An antibody Fv against a Chromobacterium lysozyme inhibitor domain

The starting design is an antibody Fv that sits across several strands and loops of its target, a C-type lysozyme inhibitor domain-containing protein from Chromobacterium. All structures and binding outcomes here are computed, not measured.

Target sequence: MKAWKPALLGAALLGTAMAAVAEPVGEVMHTIKYRCNGSKMVVVEYPKPEQDSSAAIRLNWNNHHYRLTPAKVAQGERYVSQQLIWSLRDEQARLTTRGGRVLAQDCREMQLPASGS

Starting design: VH: DVQLQESGPSLVKPSQTLSLTCSVTGDSISNDFWSWIRKFPGNRLEYMGYVLNPTNADYNPSLKSRISITRDTSKNQYYLDLNSVTTEDTATYYCANDGGDYWGQGTLVTVSA VL: DIVLTQSPATLSVTPGNSVSLSCRASQSVGKYLHWYQQKSHESPRLLIKFASQSLSGIPSRFSGSGSGTDFTLSINSVETEDFGMYFCQQLYTELTTFGGGTKLEIK

A model of the two together, with the target as the first chain:
């Protein structure tokens, strides 16, 4: 069985070759539910800390799933798609369109019922 | 270059349904939220609502009982249906993307007996 | 609904002079406010995003400032092509709203 990462010894940078389709990473995700102002809900699946931190998240809003990728930001965290921006700062989150319209705000992680400990 | 163009009737009778089409070129309508906005005589702008996909559309509460905004990705078009119009619905109707970067030229619709 | 009040309703100016247009929100909208220009028989054109962010292709004489409830669009050295209507739009709520507009006209 060959390793997933073949040795690319001496590979030239002359890549006009088609990029190989990467295999999906077998993801280990954790789900966070957010309660937002106006009784709105956003549910987000994040990669666990053991995963590549550059991996996409899955965001469920209005019964539709969206794939968002990390974006660089000076403070907090930001995830983007062609349609949506999910921003987190100071223990609050916000969902906006790319045009800046606020769809859900003051989103805070819901505390799950005590799981027993 | 993204372009939007409204089409539909310029005259509608009271109690009928106003139906408009927005044709989009230069981008896929799957890639954004798409809106209808109208401008009344006297320069008042009113946001009417948006569509993103079949399960994600929302409307101005003042219109919610009589408005529908839908899309057809195969034609790259989205639509406004406004039921039970009155003369107070006389306005210039615009289609636009959510961010306001792209607008159609606008179409004047007059509601008159 | 968040009401945006624009003042003055009409502003007469001689080309070459500078002006400021006001937009006031009935409650805080943070920086979630856009400015548009609309000339006669044209559709609106986006000038400024998020209160103060400039846009490619918009002349640098246009600038925006403010946050919360008080916002200003400034036009330095008004040119004849600048006459027309100016609208603010808040995007802080899902029901986005527009101001009543300011007409900029030649003095």
């Amino acid at each position: 069985m060959k390793a997933w990462k073949p040795a690319l010894l001496g590979a030239a940078l002359l890549g006009t070759a088609m990029a190989a389709v990467a295999e999906p990473v077998g993801e280990v995700m954790h789900t966070i539910k957010y309660r937002c102002n106006g009784s709105k809900m956003v549910v987000v699946e994040y990669p666990k800390p053991e995963q590549d931190s550059s991996a996409a998240i899955r965001l469920n809003w209005n019964n539709h799933h969206y794939r968002l990728t990390p974006a660089k930001v000076a403070q907090g965290e930001r995830y983007v798609s062609q349609q949506l921006i999910w921003s987190l700062r100071d223990e609050q989150a916000r969902l906006t369109t790319r045009g800046g319209r606020v769809l859900a705000q003051d989103c805070r992680e819901m505390q799950l019922p005590a799981s027993g400990s | 270059d993204v372009q939007l163009q409204e089409s539909g009737p310029s005259l509608v009778k009271p109690s009928q349904t106003l139906s408009l089409t927005c044709s989009v070129t230069g981008d896929s309508i799957s890639n954004d939220f798409w809106s209808w906005i109208r401008k009344f005589p006297g320069n008042r702008l009113e946001y009417m609502g948006y569509v993103l996909n079949p399960t994600n559309a929302d409307y101005n509460p003042s219109l919610k009982s009589r408005i529908s905004i839908t899309r057809d990705t195969s034609k790259n078009q989205y639509y406004l249906d406004l039921n039970s119009v009155t003369t107070e619905d006389t306005a210039t109707y615009y289609c636009a993307n959510d961010g306001g970067d792209y607008w159609g030229q606008g179409t004047l619709v007059t509601v008159s007996a | 609904d968040i009401v945006l009040t624009q003042s003055p309703a009409t502003l007469s100016v001689t080309p070459g002079n500078s002006v400021s247009l006001s937009c006031r929100a009935s409650q805080s909208v943070g920086k979630y406010l856009h400015w548009y220009q609309q000339k006669s028989h044209e559709s609106p054109r986006l000038l400024i995003k998020f209160a103060s962010q400039s846009l490619s292709g918009i002349p640098s004489r246009f600038s925006g400032s403010g946050s919360g409830t008080d916002f200003t669009l400034s036009i330095n050295s008004v040119e004849t092509e600048d006459f027309g209507m100016y609208f603010c739009q808040q995007l802080y709520t899902e029901l986005t709203t527009f101001g009543g507009g300011t007409k900029l006209e030649i003095k």

Binder residues are marked HC for the heavy chain or LC for the light chain, and unmarked residues are the target's. Numbering runs sequentially along each chain, not by an antibody scheme.

The first two heavy-chain loops cover a patch around Trp61, Tyr66, Gln83 and Leu84. The third joins the light chain along the stretch from Arg94 to Gln105. There Arg101 forms a salt bridge with HC Asp98 and lies against HC Tyr50, LC Leu91 and LC Thr96. Another salt bridge links LC Glu94 to Lys40.

Step 1 is LC L91I/T96D. Carrying these edits, the modelled complex appears far less stable than the starting design, which stays the current lead. LC Leu91 rests on Gly100 and Arg101 and shares a backbone hydrogen bond with Val102, while LC Thr96 also meets Arg101. The variant cannot be placed reliably. Isoleucine branches nearer the backbone and might crowd this loop, but the new charge could also be responsible.

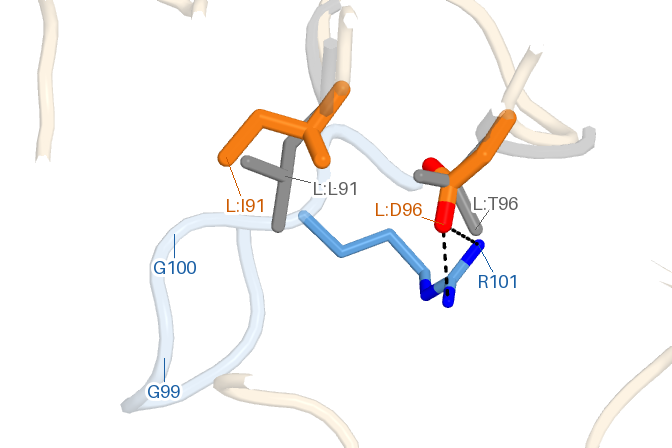
LC L91I/T96D beside Gly99, Gly100 and Arg101, with old side chains gray, new ones orange and target residues blue. Only one of the repeated predictions is pictured each time, with dashes for its possible hydrogen bonds; the text goes by what most predictions agree on, which may be fewer bonds.

In step 2, if the binder takes on HC N31G/F33Y, its engagement is predicted to be impaired. Glycine gives up most of the contact HC Asn31 has with Gln82. HC Phe33 lies against Trp61, Gln83, Leu84 and Thr97, whereas tyrosine meets Thr97 and Leu103, and neighbouring contacts with Trp61, Tyr66 and Gln83 are lost. The hydroxyl may suit this partly hydrophobic patch poorly, or glycine may loosen the loop.

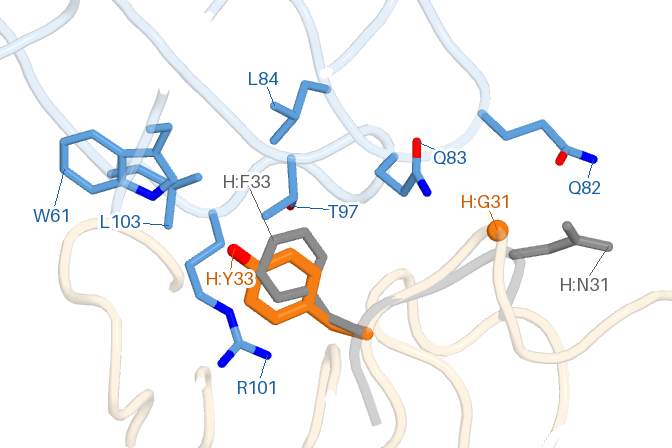
HC N31G/F33Y with Trp61, Gln82, Gln83, Leu84, Thr97 and Leu103.

Step 3 pairs HC T55G with LC T96S. Upon these edits, the complex is expected to form more readily, and this becomes the current lead. HC position 55 only grazes the target before and after, while LC Ser96 hydrogen-bonds to Arg101 where threonine simply leans on it. HC Tyr47 replaces HC Tyr50 against Arg101, and HC Asp32 and HC Asn53 gain backbone hydrogen bonds to Gln83, although the latter releases Tyr66. The smaller residues may let the interface resettle, but neither can be credited alone.

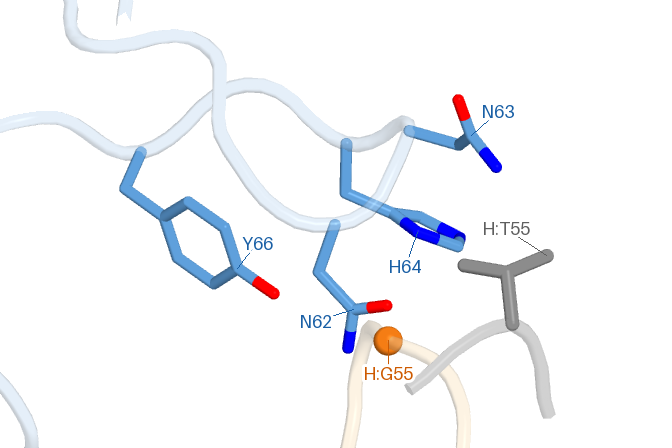
HC T55G near Asn62, Asn63, His64 and Tyr66.

Step 4, HC D98S with LC Y32F, seems to diminish predicted affinity sharply. In the current lead, HC Asp98 pairs with Arg101 and hydrogen-bonds to Thr97, while LC Tyr32 hydrogen-bonds to Arg94. Serine lacks the charge and phenylalanine the hydroxyl. Losing these polar anchors is a plausible cause, though there is no dependable model of the variant to check.

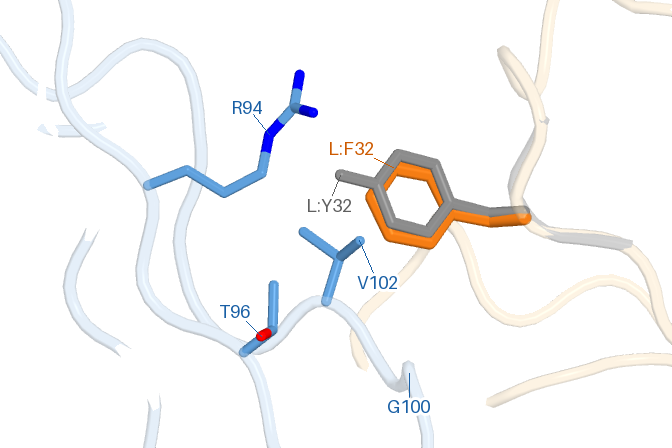
LC Y32F laid onto the earlier design's pose, near Arg94, Thr96, Gly100 and Val102.

Step 5 is HC S30T/G99D. Carrying this pair, the computed complex appears much less stable than the current lead. HC Ser30 bonds to Gln83 through its backbone, which threonine could in principle also do. HC Gly99 brushes the target's own Gly99, so there may be little room for a charged side chain. The variant's position is too uncertain to confirm this.

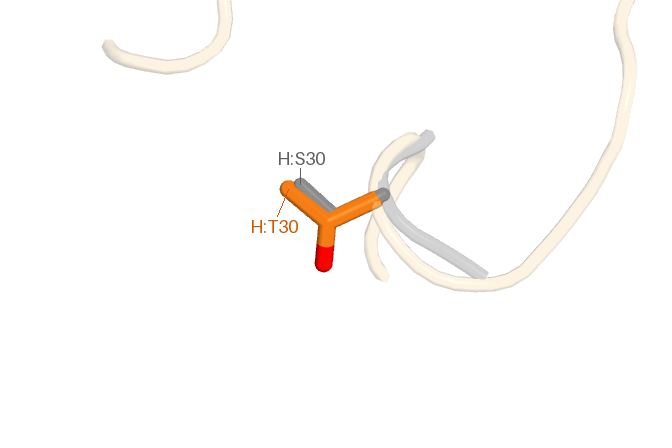
HC S30T, with no target residue close enough to draw.

In step 6, if the binder takes on HC G55R and LC T93R, its predicted engagement will likely be severely impaired. HC Gly55 skims Asn62, His64 and Tyr66, and LC Thr93 skims Arg101 and Val102. No trustworthy arrangement emerges with the two arginines. Their bulk may be hard to fit, and the one on the light chain brings a like charge near Arg101.

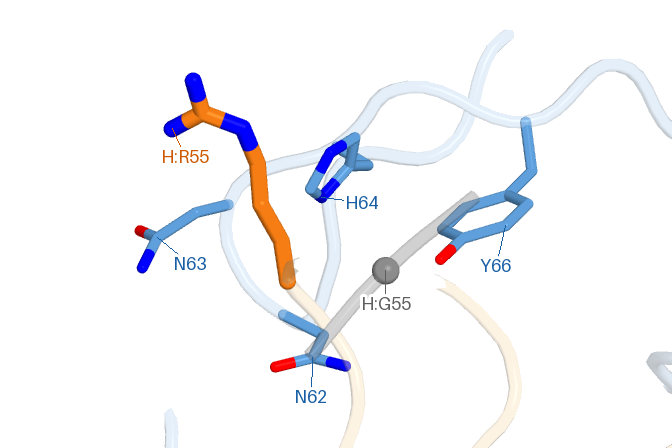
HC G55R overlaid on the earlier pose, beside Asn62, Asn63, His64 and Tyr66.

Upon HC D98T and LC Y92I, in step 7, the complex is predicted to form far less readily. Threonine cannot reproduce the salt bridge from HC Asp98 to Arg101, and isoleucine lacks the ring and hydroxyl that LC Tyr92 offers Gln105. With no settled pose for the variant, either loss remains a possible explanation.

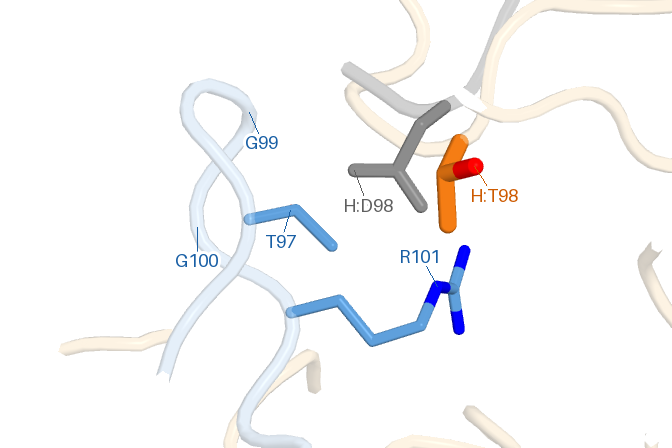
HC D98T overlaid on the earlier pose, with Thr97, Gly99, Gly100 and Arg101.

Step 8, HC G55Y with LC S96D, seems to diminish modelled affinity. Locally both edits look attractive: HC Tyr55 settles against His64, and LC Asp96 turns a hydrogen bond with Arg101 into a salt bridge. Yet despite some gains elsewhere, the backbone bonds to Gln83 acquired in step 3 disappear, and HC Phe33 leaves Trp61. The new contacts may come at the price of a poorer overall fit.

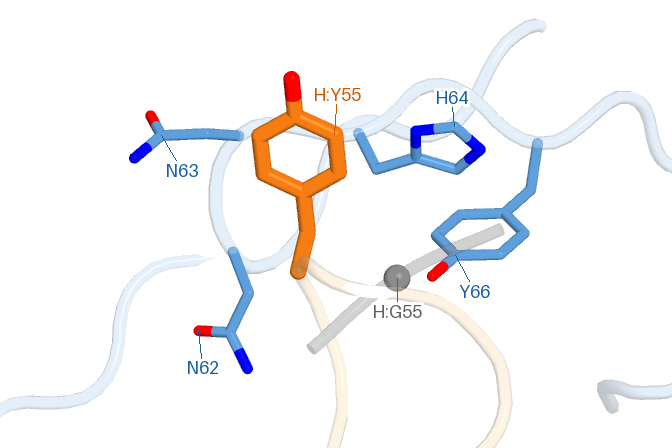
HC G55Y beside Asn62, Asn63, His64 and Tyr66.

Carrying HC D98Q and LC Y92A, the predicted complex of step 9 appears far less stable than the current lead. Glutamine can hydrogen-bond, but it is longer than aspartate and offers Arg101 no charge. Alanine removes the ring that lies against Gln105. The new contacts cannot be read with confidence.

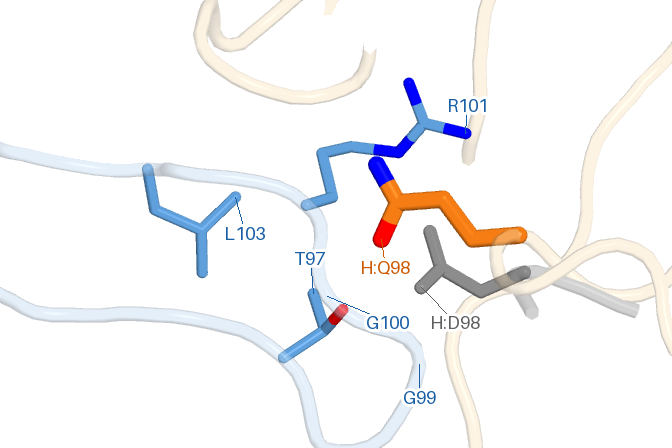
HC D98Q set on the earlier pose, near Thr97, Gly100, Arg101 and Leu103.

In step 10, if the binder takes on HC D98Q and LC H34Y, its engagement is expected to be greatly impaired. The acidic partner of Arg101 is again removed, and a larger ring replaces LC His34, which hydrogen-bonds to the backbone of the target's Gly99. Both edits could disturb the hold on the same loop, although modelling yields no firm placement.

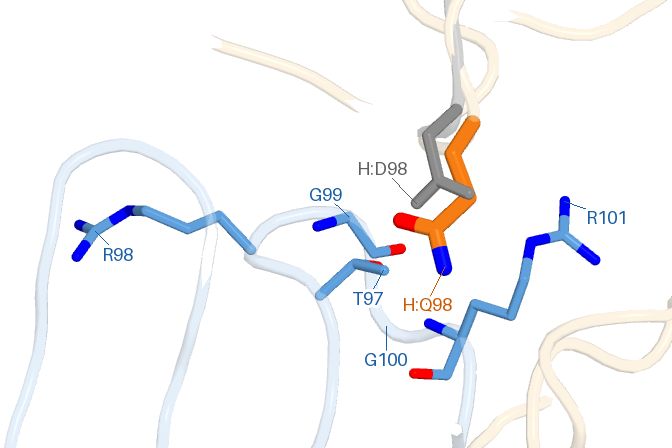
HC D98Q set on the earlier pose, alongside target residues Thr97 through Arg101.

Upon HC D98Y and LC T93M, in step 11, the complex is computed to form much less readily. Tyrosine puts a bulky neutral ring where aspartate holds Thr97 and Arg101, while methionine replaces a residue in only light contact. Again the pose is unresolved. These replacements of HC Asp98 all come with a second edit, but their shared result suggests that the short acidic side chain matters.

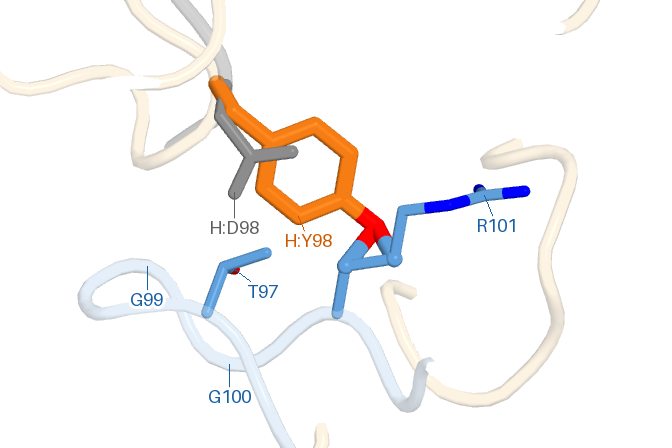
HC D98Y with Thr97, Gly99, Gly100 and Arg101.

Step 12, HC F33V with LC Y92F, seems to enhance predicted affinity, and both edits enter the current lead. HC Val33 keeps Gln83 and Thr97 but gives up Trp61, Leu84 and Leu103. LC Phe92 stays against Gln105 without the former hydrogen bonds, and some heavy-chain backbone bonds to Gln83 and Tyr66 also go. In exchange, HC Leu52 closes onto Gln83 and Leu84, and HC Tyr50 returns to Arg101. The smaller valine may let its neighbours fit better, though its effect is not isolated.

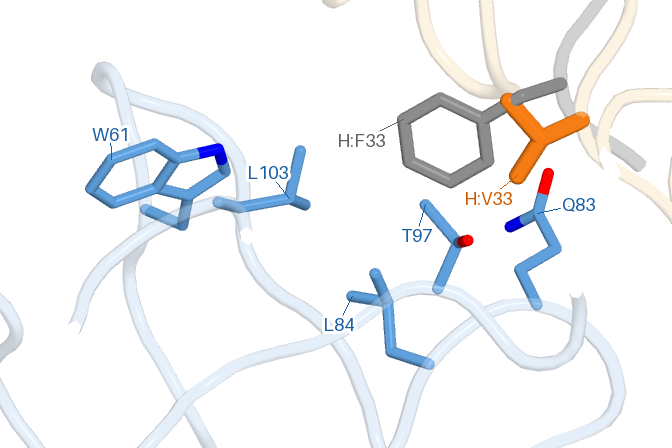
HC F33V among Trp61, Gln83, Leu84, Thr97 and Leu103.

Carrying HC N53S and LC F92Y, the modelled complex of step 13 appears about as stable as the current lead, which is retained. HC position 53 bonds to Gln83 through its backbone with either side chain. LC Tyr92 restores the hydrogen bonds to Gln105 without evident benefit, perhaps because they only replace bonds to water.

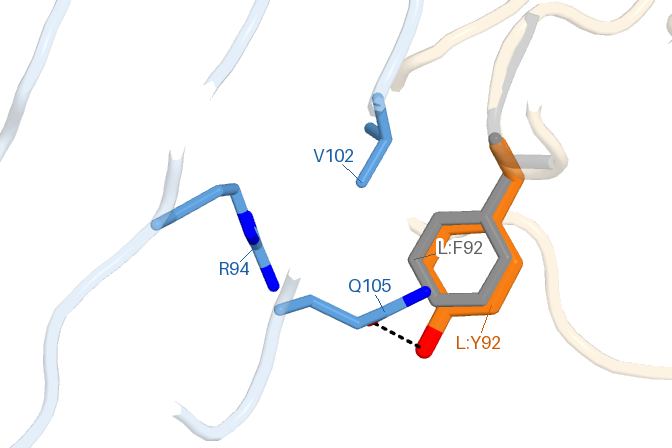
LC F92Y with Arg94, Val102 and Gln105.

In step 14, if the binder takes on LC L91V/T93S, its engagement is predicted to be strongly impaired. LC Val91 still meets Gly100 and Arg101 and keeps the backbone bond to Val102, and LC Ser93 touches as lightly as threonine does. The contacts do not explain the loss. As in step 1, however, it accompanies a beta-branched replacement of LC Leu91.

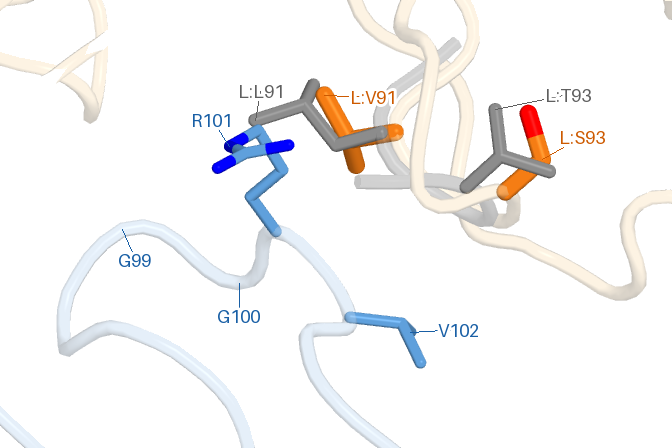
LC L91V/T93S beside Gly99, Gly100, Arg101 and Val102.

Upon HC N53S and LC L95I, in step 15, the complex is expected to form more readily, and this becomes the current lead. HC Ser53 keeps the backbone bond to Gln83. LC Ile95 just reaches Arg101, where leucine has no steady contact, and HC Asn56 gains a hydrogen bond to the backbone of Asn62. The neutral result of step 13 hints that LC L95I contributes, but HC N53S has a different partner there, so the comparison is imperfect.

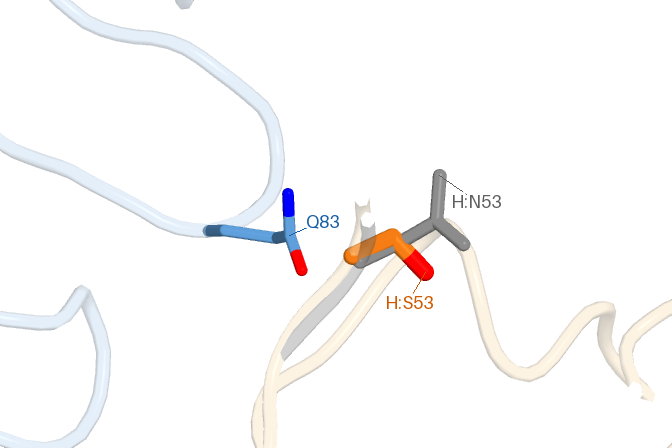
HC N53S next to Gln83.

Step 16, LC F92Y/E94S, seems to leave computed affinity intact, and the current lead stands. LC Tyr92 adds a hydrogen bond to Gln105. LC Ser94 loses the salt bridge to Lys40 but keeps its backbone bonds to Arg101 and Val102 and its contact with Leu103. That salt bridge therefore looks dispensable, at least in this pairing.

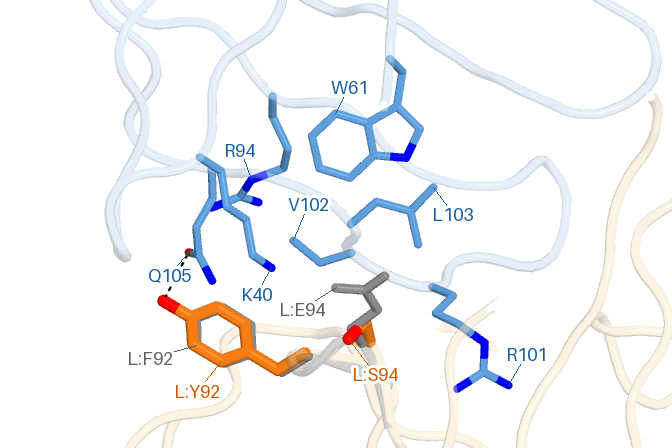
LC F92Y/E94S with Lys40, Arg101, Val102, Leu103 and Gln105.

Carrying HC G55D and LC F50W, the predicted complex of step 17 appears less stable than the current lead. HC Asp55 still only grazes His64, and LC Trp50 lies on Gly100 as phenylalanine does. The differences lie elsewhere: despite some new hydrogen bonds, HC Ser53 loses its backbone bond to Gln83, and HC Pro54 no longer nestles against His64 and Tyr66. Replacing glycine may reshape that loop, though the larger tryptophan could also contribute.

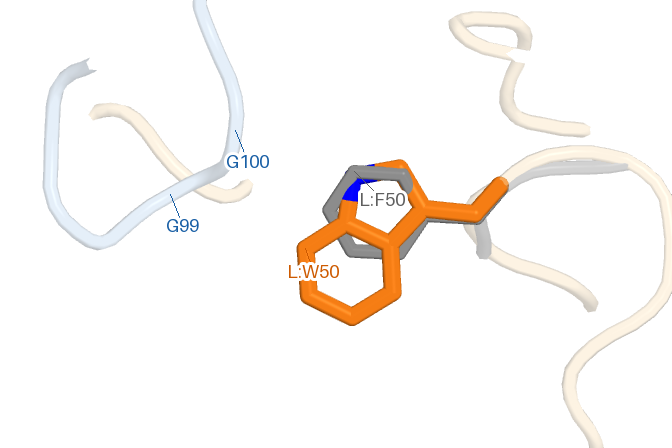
LC F50W near the target's Gly99 and Gly100, with the old binder laid onto the new pose.

In step 18, if the binder takes on LC K31S/F92Y, its predicted engagement will likely be preserved, and the current lead is kept. LC position 31 makes no lasting contact with either side chain. LC Tyr92 regains its hydrogen bonds to Gln105, once more with no clear advantage.

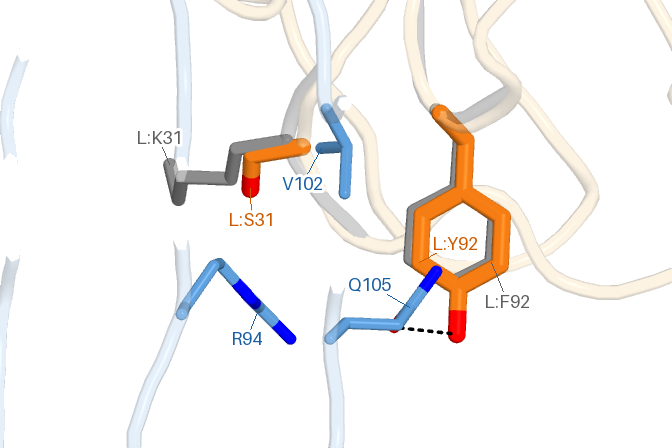
LC K31S/F92Y with Arg94, Val102 and Gln105.

The best design overall comes from step 15 and carries HC F33V/N53S/T55G and LC Y92F/L95I/T96S. Its interface is modelled with confidence, and it is predicted to bind far better than the starting design.

Final design: VH: DVQLQESGPSLVKPSQTLSLTCSVTGDSISNDVWSWIRKFPGNRLEYMGYVLSPGNADYNPSLKSRISITRDTSKNQYYLDLNSVTTEDTATYYCANDGGDYWGQGTLVTVSA VL: DIVLTQSPATLSVTPGNSVSLSCRASQSVGKYLHWYQQKSHESPRLLIKFASQSLSGIPSRFSGSGSGTDFTLSINSVETEDFGMYFCQQLFTEISTFGGGTKLEIK

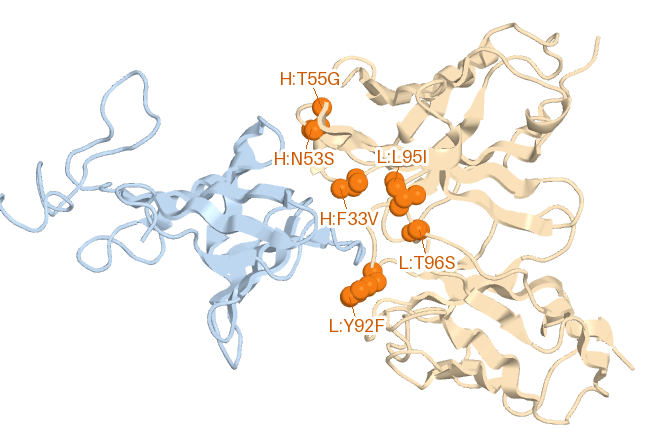
The whole final complex, with the target pale blue, the binder pale orange and the side chains that differ from the start as orange spheres.

Because the edits come in pairs, preferences at single positions are inferences. The predictions chiefly favor a close fit around Arg101 and its loop: aspartate at HC 98 for the charge, leucine at LC 91 for packing, a small hydrogen-bonding serine at LC 96, and tyrosines at HC 47 and HC 50. LC Tyr32, LC His34 and LC Phe50 extend this hold to the target's Arg94, Gly99 and Gly100. Either phenylalanine or tyrosine serves at LC 92, and LC 94 seems to depend more on its backbone than on its charge.

Over Tyr66, Gln83 and Leu84, the predictions favor valine at HC 33 beside leucine at HC 52, a backbone bond from HC 53, and glycine at HC 55, with HC Pro54 and HC Asn56 lying against the target. They disfavor designs that replace HC Asp98, put a beta-branched residue at LC 91, add bulk or charge at HC 55 or HC 99, or place aspartate at LC 96, even when it gains a salt bridge.